# Fitting a nanobody to a helical face of threonine-phosphate decarboxylase

A helical protein surface poses a mixed chemical problem: greasy side chains lie among long polar ones, and a binder must cover the former without stranding the latter away from water. Here the surface belonged to threonine-phosphate decarboxylase from Pseudomonadota, and the binder was a 125-residue nanobody.

Target sequence: MLADRPAQHLQRQRLLIDSARLQQLLTVNGLEPSGGCALFQRVELANAAQLHGFLAERGVLVRLFNTPPGIRFGLPADEPGWQRLARGLSDFQQRYK

Starting nanobody: QVQLVESGGGSVQAGGSLRLSCAASGRTFSKYIMAWFRQAPGKERENVAVILSIGGGAYYAESVKGRFTISRDNAKNTVYLQMNSLKPEDTAVYYCAAFDPLSGVTGSSPPEFYWGQGTQVTVSS

Backbone model:
Amino acid sequence: MLADRPAQHLQRQRLLIDSARLQQLLTVNGLEPSGGCALFQRVELANAAQLHGFLAERGVLVRLFNTPPGIRFGLPADEPGWQRLARGLSDFQQRYK
Amino acid sequence: QVQLVESGGGSVQAGGSLRLSCAASGRTFSKYIMAWFRQAPGKERENVAVILSIGGGAYYAESVKGRFTISRDNAKNTVYLQMNSLKPEDTAVYYCAAFDPLSGVTGSSPPEFYWGQGTQVTVSS
Repeated sequence: MLADRPAQHLQRQRLLIDSARLQQLLTVNGLEPSGGCALFQRVELANAAQLHGFLAERGVLVRLFNTPPGIRFGLPADEPGWQRLARGLSDFQQRYK
Repeated sequence: QVQLVESGGGSVQAGGSLRLSCAASGRTFSKYIMAWFRQAPGKERENVAVILSIGGGAYYAESVKGRFTISRDNAKNTVYLQMNSLKPEDTAVYYCAAFDPLSGVTGSSPPEFYWGQGTQVTVSS
């Protein structure tokens, strides 16, 4: 109980900031989130499968949905994860713009 | 490299309203995610609201949803927190914070927040 409480509290403290950070990162790279929660942002796009594969090649794990086509982005666990996501999204936008 | 100054704190009866303002210095205000935090005596600081620099999205802690509204005016380099239906539990020092989600400090740590000095809000029953 005690160990679970500190971890849950710390996670709640970060979730608003991290959720906002994720949404802003998606937006600056031309992706428009259609919905999300504290842990995830969902983006609908026609080339979702292409983006999914592009990110996977660069070590970014996201969840692909087909109906409607889309990606669910989770919160990166650490700063290198954030940087890989940012770089992958920027490279994708640049390549398929 | 941004300085933040909060204002608008004070004392109010439960059920009342207050509007906090946070003036930022600098021409780069528009790139920052802006946030309000609060800290009651003896408690940990908690994030109550966040607003994106683009796209207009805002996020709220569950304890303040429907009662608090964060907004920003980039022309005035100012972020606001409209606090309605105030409760004694909202009594705290409120801090404005700015965070550059794309800052270039690479390596081992997250981008850092810039903090204001805080403004006291007291809600009496």

All structures and changes in binding described here were computed, and none was checked by measurement. Numbering runs sequentially along each chain, without an antibody numbering scheme.

The starting model laid the nanobody's framework and CDR loops along the target helix running from His9 to Val28, with CDR3 also reaching the target's Glu79. Each variant was made from, and compared with, the best design so far, called the reference. Mutations always refer to the nanobody.

## L52F

Introducing L52F gave a predicted decline in binding. Leu52 in CDR2 had rested against the target's Ala20, Gln23 and Gln24, whereas the variant could not be placed reliably. A rigid aromatic ring may have been too bulky so close to the helix.

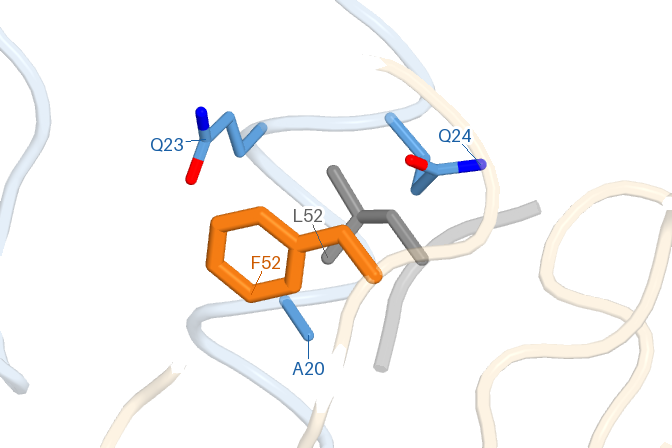
L52F beside target Ala20, Gln23 and Gln24, with the old side chain gray, the new one orange and target residues blue. Only one of the repeated predictions is pictured each time, with dashes for its possible hydrogen bonds; the description keeps to bonds found in a majority of the models.

## K31R, F99Y, P101I and S109T

With K31R, F99Y, P101I and S109T, predicted binding went down. In CDR3, Phe99 had lain against the target's Ile17 and Arg21, and Pro101 against Gln24; Lys31 only grazed the target, and Ser109 had no lasting contact. No dependable complex emerged, and no single mutation could be blamed.

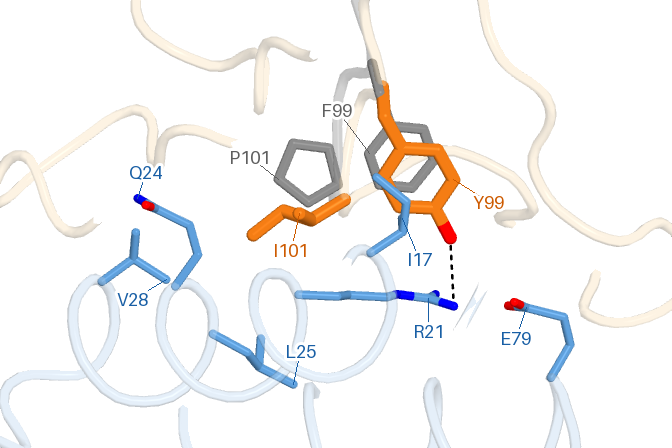
F99Y and P101I with target Ile17, Arg21, Gln24, Leu25, Val28 and Glu79.

## Y59I

The computed call for Y59I was essentially no change, so the reference stayed. Isoleucine kept this CDR2 position's contacts with the target's Leu16, Ser19 and Ala20 but gave up tyrosine's hydrogen bonds to Gln23 and Gln41. Nonpolar coverage apparently mattered more than those bonds.

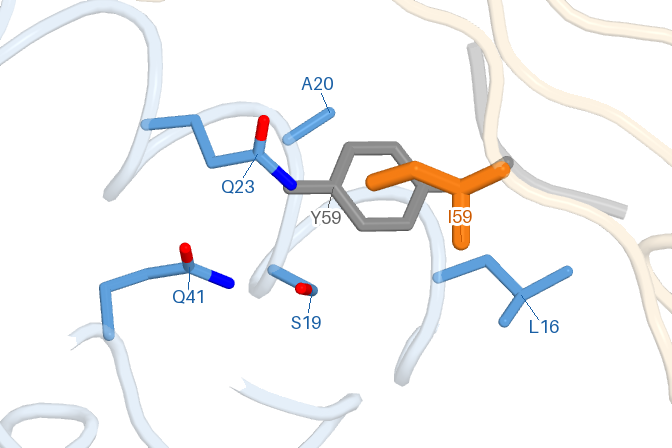
Y59I with target Leu16, Ser19, Ala20, Gln23 and Gln41.

## L102S

Consider L102S, which tended to worsen binding in the models. Leu102 in CDR3 had only brushed the target's Leu25 and Val28, and serine made no persistent contact. Even loose cover over these hydrophobic residues seemed worth having.

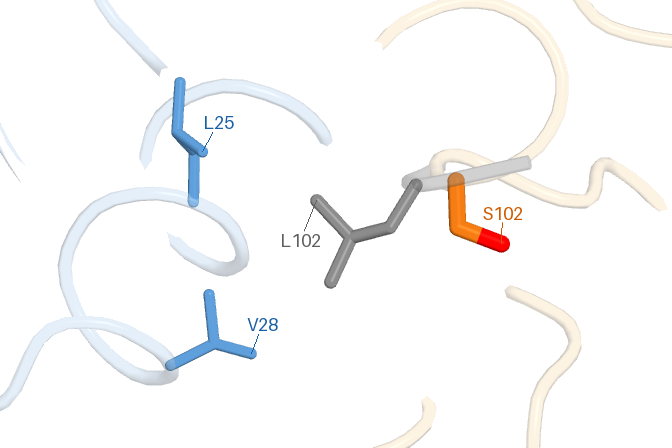
L102S near target Leu25 and Val28.

## P111L

For the P111L variant, binding was expected to be stronger, and it became the reference. Pro111 in CDR3 had touched the target's Glu79; leucine lay against Arg21 instead, and framework Glu44 gained a hydrogen bond to the target's Gln13. Arginine's aliphatic stem is a reasonable partner for leucine, although freeing the backbone from proline may also have helped.

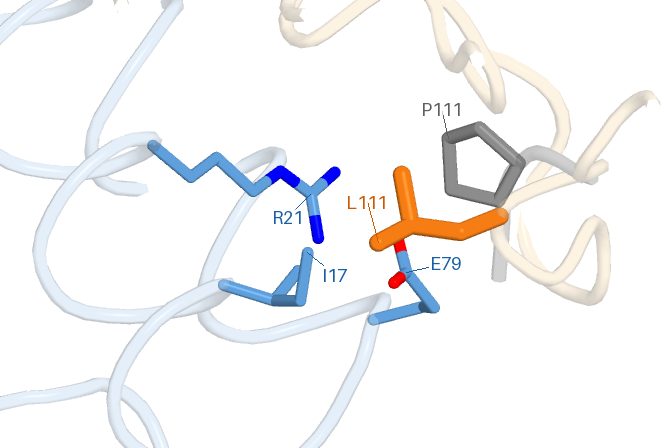
P111L with target Ile17, Arg21 and Glu79.

## V50I, Y59H, P101T and F113Y

When V50I, Y59H, P101T and F113Y were modeled together, the complex was greatly destabilized, and the pose shifted. Ile50 kept the target's Leu16 but lost Ile17 and Ala20, His59 retained only a hydrogen bond to Gln23, and Thr101 moved its side-chain contact from Gln24 to Arg21. Tyr113 and framework Phe37 both came away from the target's Ile17. Uncovering this hydrophobic stretch was a plausible cause.

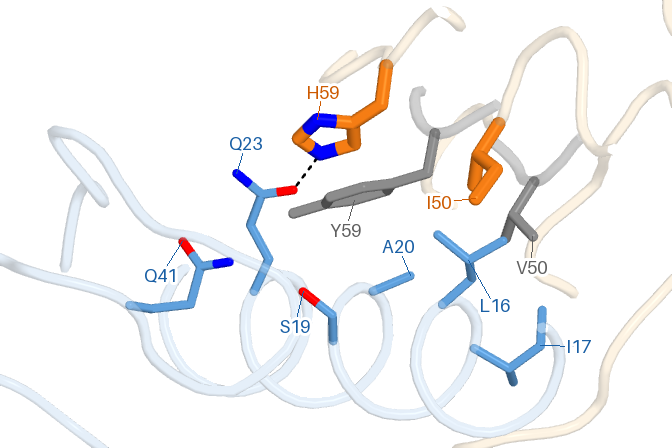
Y59H and V50I with target Leu16, Ile17, Ser19, Ala20, Gln23 and Gln41.

## I54N, F99E, G104H and L111Q

Introducing I54N, F99E, G104H and L111Q brought a steep predicted decline, with no credible pose. Ile54 had covered the target's Thr27 and Val28, Phe99 its Ile17 and Leu111 its Arg21, while Gly104 skimmed Gln83. Making the nonpolar side chains polar probably removed too much packing at once.

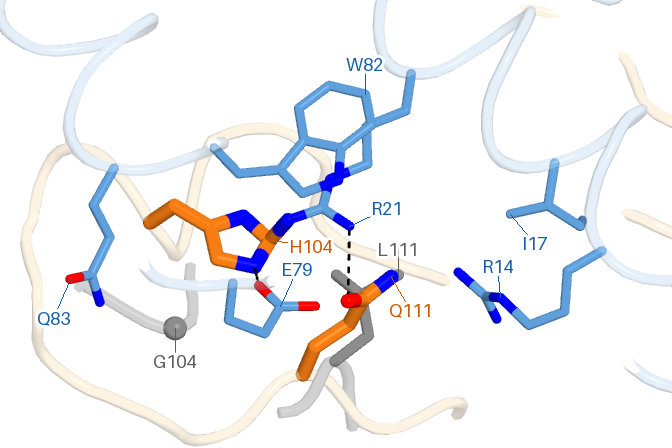
G104H and L111Q with target Arg14, Ile17, Arg21, Glu79, Trp82 and Gln83.

## I33D, S53P, I54R and L111P

With I33D, S53P, I54R and L111P, computed binding fell sharply and the docking became uncertain. Charges replaced Ile33, over the target's Ala20 and Gln24, and Ile54, over Thr27 and Val28. Proline removed the hydroxyl and backbone NH of Ser53, which had hydrogen-bonded to the target's Gln24, and the leucine against Arg21 was gone too. Any of these could have contributed.

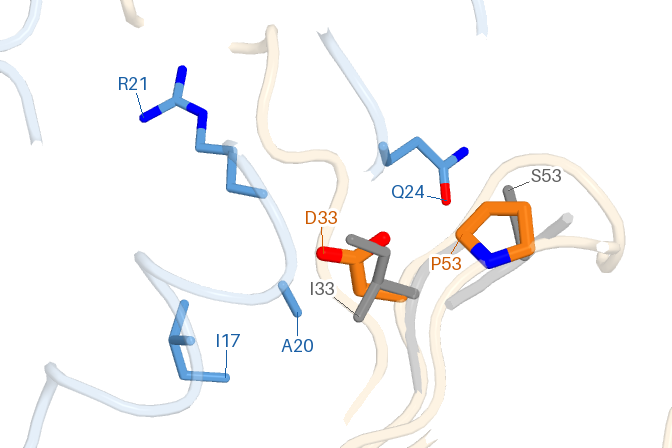
I33D and S53P overlaid on the reference pose, with target Ile17, Ala20, Arg21 and Gln24.

## I33A

The predicted call for I33A was a gain, and it was carried forward. Alanine at this CDR1 position gave up isoleucine's contacts with the target's Ala20 and Gln24, and Phe37, Val50 and Leu52 also shed contacts. In exchange, Pro101 settled against the target's Arg21, and Leu102 against Gln24 and Leu25. Removing bulk seemed to let CDR3 seat more closely.

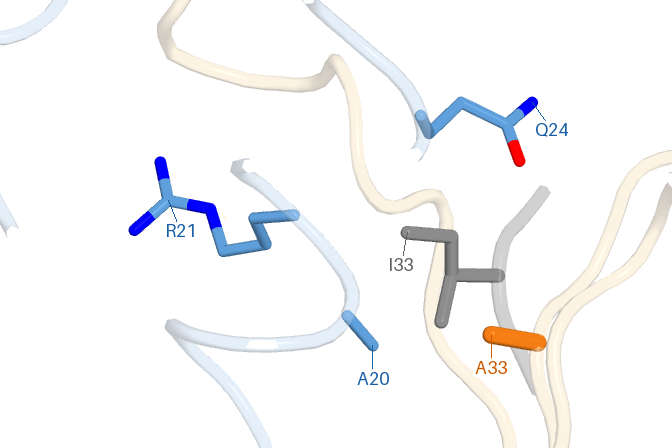
I33A with target Ala20, Arg21 and Gln24.

## Y59D

Y59D tended to weaken the modeled binding. Aspartate still reached the target's Leu16 but lost Ser19, Ala20 and the hydrogen bonds to Gln23 and Gln41, while Phe37 regained Ile17. Since isoleucine had managed without those bonds, the likelier costs were reduced coverage and a charge beside a hydrophobic residue.

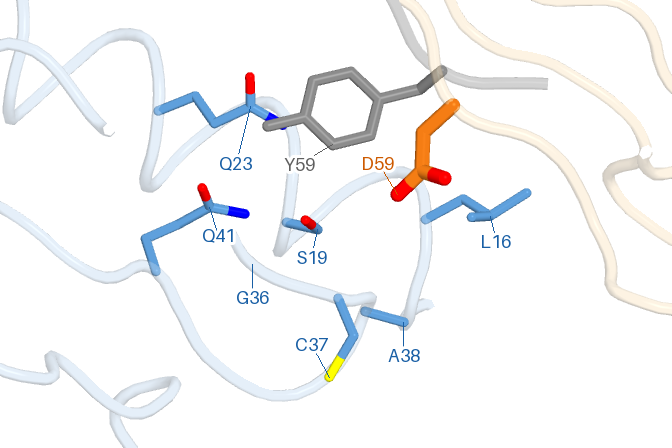
Y59D with target Leu16, Ser19, Gln23, Gly36, Cys37, Ala38 and Gln41.

## S53A, V105P, L111P and F113Y

For the variant with S53A, V105P, L111P and F113Y, expected binding was far weaker, and no pose was trustworthy. Ser53 by then only grazed the target's Gln24, but Val105 had contacted Leu25 and Trp82, Leu111 Arg21, and Phe113 Ile17. The added prolines may have distorted CDR3, though the effects could not be separated.

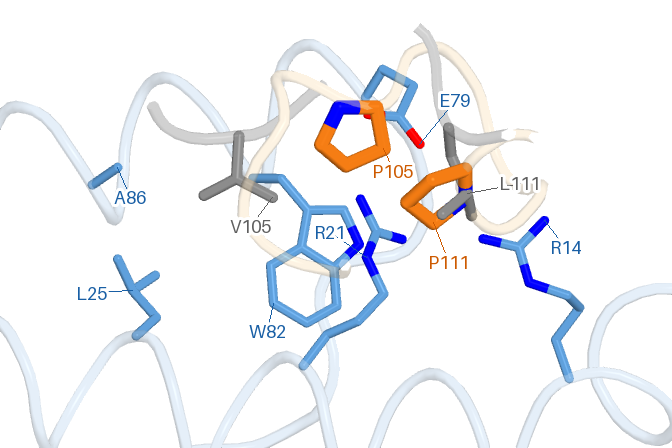
V105P and L111P overlaid on the reference pose, with target Arg14, Arg21, Leu25, Glu79, Trp82 and Ala86.

## V105L

When V105L was modeled, the complex was essentially unaffected, and the mutation was not kept. Leucine met the target's Leu25 and Trp82 just as valine had, suggesting that this patch between helices accepted either aliphatic side chain.

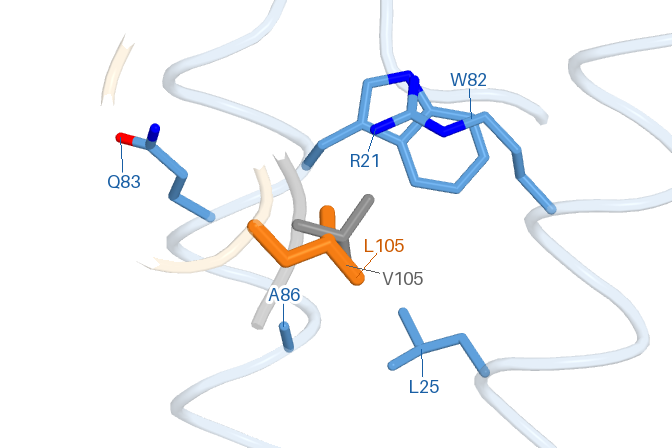
V105L with target Arg21, Leu25, Trp82, Gln83 and Ala86.

## L52H, S53E, F99L and P101E

Introducing L52H, S53E, F99L and P101E produced a large predicted decline and left the binding mode unresolved. Leu52 had met the target's Ala20 and Gln23, Ser53 had skimmed Gln24, and Phe99 had covered Ile17. Pro101 had fitted against Arg21 and Gln24, with a backbone hydrogen bond to the arginine. Any attraction between the new glutamates and Arg21 apparently could not offset the disruption.

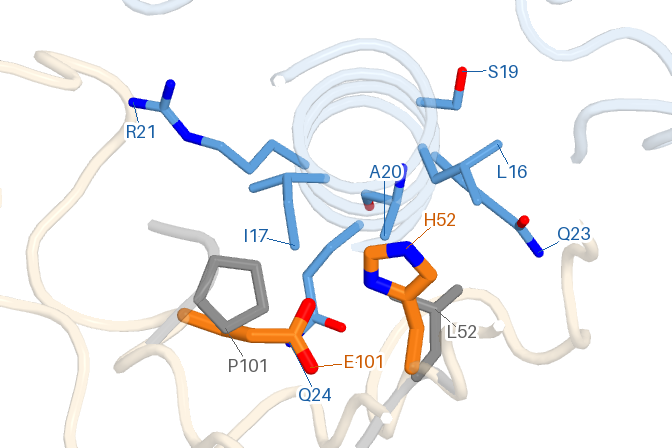
L52H and P101E overlaid on the reference pose, with target Leu16, Ile17, Ser19, Ala20, Arg21, Gln23 and Gln24.

## G56D, S103A, V105L and L111P

With G56D, S103A, V105L and L111P, predicted binding stayed about level, and the reference stood. Position 56 remained clear of the target. Ala103 lost serine's backbone hydrogen bond to the target's Arg21, and Pro111 lost contact, but Leu105 now lay against Arg21, Trp82 and Gln83. That may have compensated; Leu111, at least, was not indispensable.

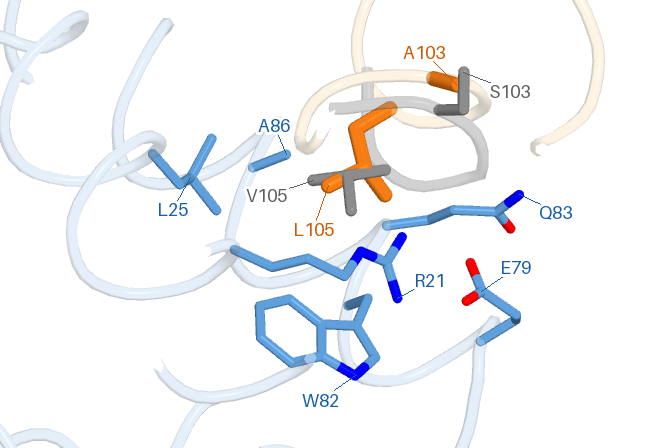
V105L and S103A with target Arg21, Leu25, Glu79, Trp82, Gln83 and Ala86.

## F113R

The computed call for F113R was a heavy loss. Phe113 in CDR3 had covered the target's Ile17, whereas arginine found no stable partner. Ser103 and Leu111 also lost their hold on the target's Arg21, suggesting that the phenyl ring both buried Ile17 and helped position the loop.

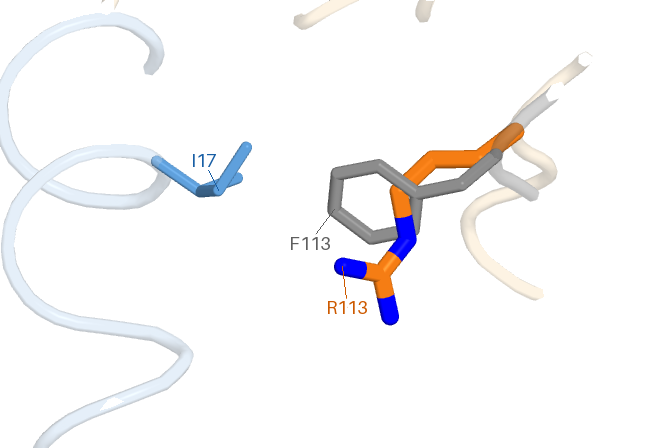
F113R beside target Ile17.

## G57N, L102A, G104R and F113Y

Consider G57N, L102A, G104R and F113Y, which together greatly worsened predicted binding and yielded no reliable complex. Gly57 had skimmed the target's Gln23, Leu102 had covered Gln24, Leu25 and Val28, and Phe113 had met Ile17. Gly104 had sat close to Arg21, Glu79, Trp82 and Gln83, where arginine might not fit. Crowding and lost packing were both plausible.

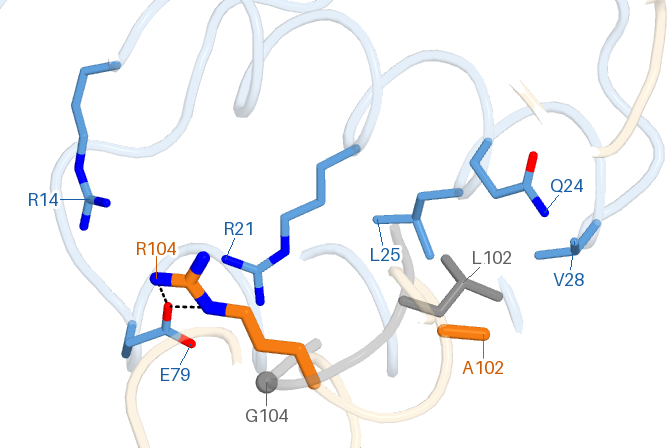
L102A and G104R with target Arg14, Arg21, Gln24, Leu25, Val28 and Glu79.

## S108G

For the S108G variant, expected binding was on par with the reference, which was retained. Neither serine nor glycine at this CDR3 position engaged the target persistently.

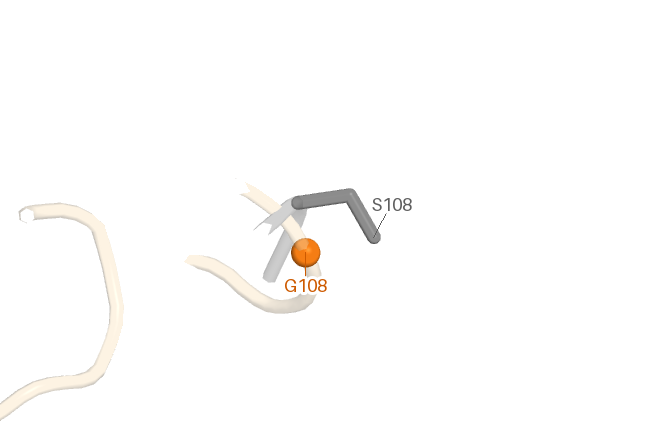
S108G, with no target residue near enough to draw.

## G55Y, S103A, V105L and S108G

When G55Y, S103A, V105L and S108G were modeled together, the complex was stabilized, giving a new reference. Tyr55 brushed the target's Gln23, which glycine had not reached. Nearby, Leu52 regained the target's Gln24, and Ile54 settled against Gln23 and Thr27. Ala103 preserved the backbone hydrogen bond to Arg21, Leu105 kept Leu25 and Trp82, and Gly108 stayed clear. V105L and S108G had each been neutral alone, so a better-seated CDR2 was an attractive explanation, but G55Y was never isolated.

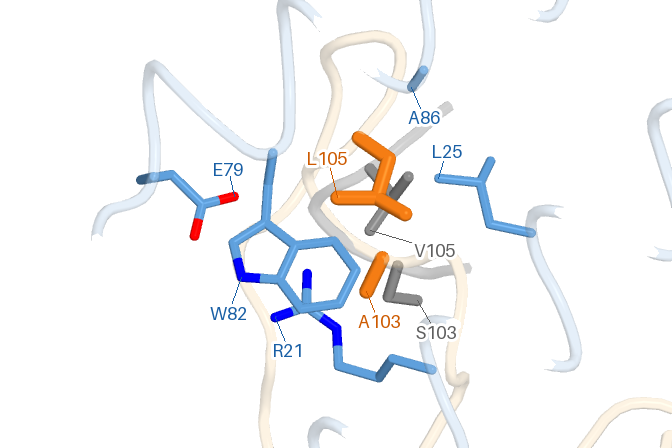
V105L and S103A with target Arg21, Leu25, Glu79, Trp82 and Ala86.

## I54H, G56Y, F99Y and P101Q

Introducing I54H, G56Y, F99Y and P101Q led to a marked predicted decline, without a convincing pose. Ile54 had contacted the target's Gln23 and Thr27, Gly56 had grazed Gln23, Phe99 had covered Ile17, and Pro101 had fitted against Arg21 and Gln24. Larger, more polar side chains probably suited this close fit poorly.

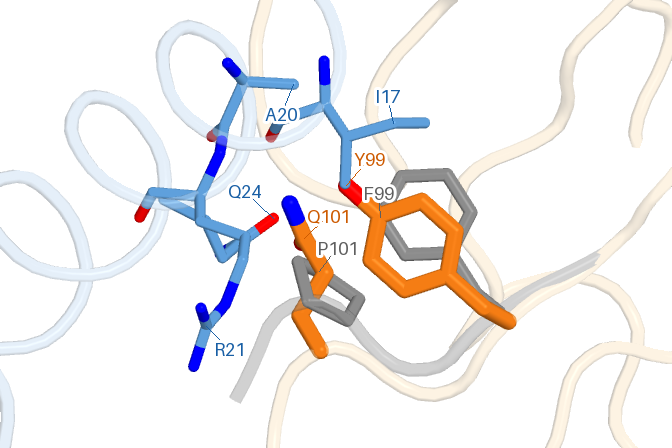
P101Q and F99Y overlaid on the reference pose, with target Ile17, Ala20, Arg21 and Gln24.

## The final design

The best design carried I33A, G55Y, S103A, V105L, S108G and P111L. It had a confidently modeled interface and was predicted to bind far better than the start.

Final nanobody: QVQLVESGGGSVQAGGSLRLSCAASGRTFSKYAMAWFRQAPGKERENVAVILSIYGGAYYAESVKGRFTISRDNAKNTVYLQMNSLKPEDTAVYYCAAFDPLAGLTGGSPLEFYWGQGTQVTVSS

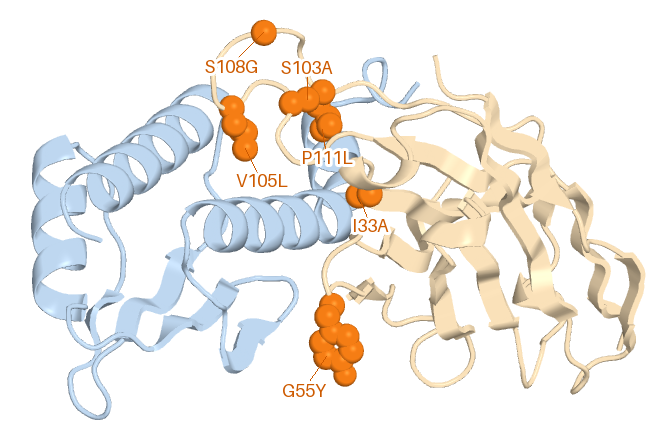
The final complex, with the target pale blue, the nanobody pale orange and side chains that differ from the start as orange spheres.

## What this target wants from a binder

The predictions favored continuous nonpolar cover along the target helix. That meant Phe99 and Phe113 over the target's Ile17, tyrosine or isoleucine at nanobody position 59 over Leu16 and Ala20, and Leu52 and Ile54 along the stretch from Ala20 to Thr27. Farther on, they favored Leu102 over the target's Leu25 and Val28, and valine or leucine at nanobody position 105 against Trp82.

The target's Arg21 was best met by packing from Pro101 and Leu111 and by backbone hydrogen bonds from nanobody residues 101 and 103. Framework Glu44 and Arg45 hydrogen-bonded to the target's His9 and Gln13 at one end, and Gly104 to its Gln83 at the other. A small side chain was preferred at nanobody position 33, apparently leaving CDR3 room to settle.

The models disfavored phenylalanine at nanobody position 52, serine at 102, aspartate at 59 and arginine at 113. Every variant altering Phe99 or Pro101, or placing tyrosine at 113, also fared worse, although always alongside other mutations, so those warnings are less certain.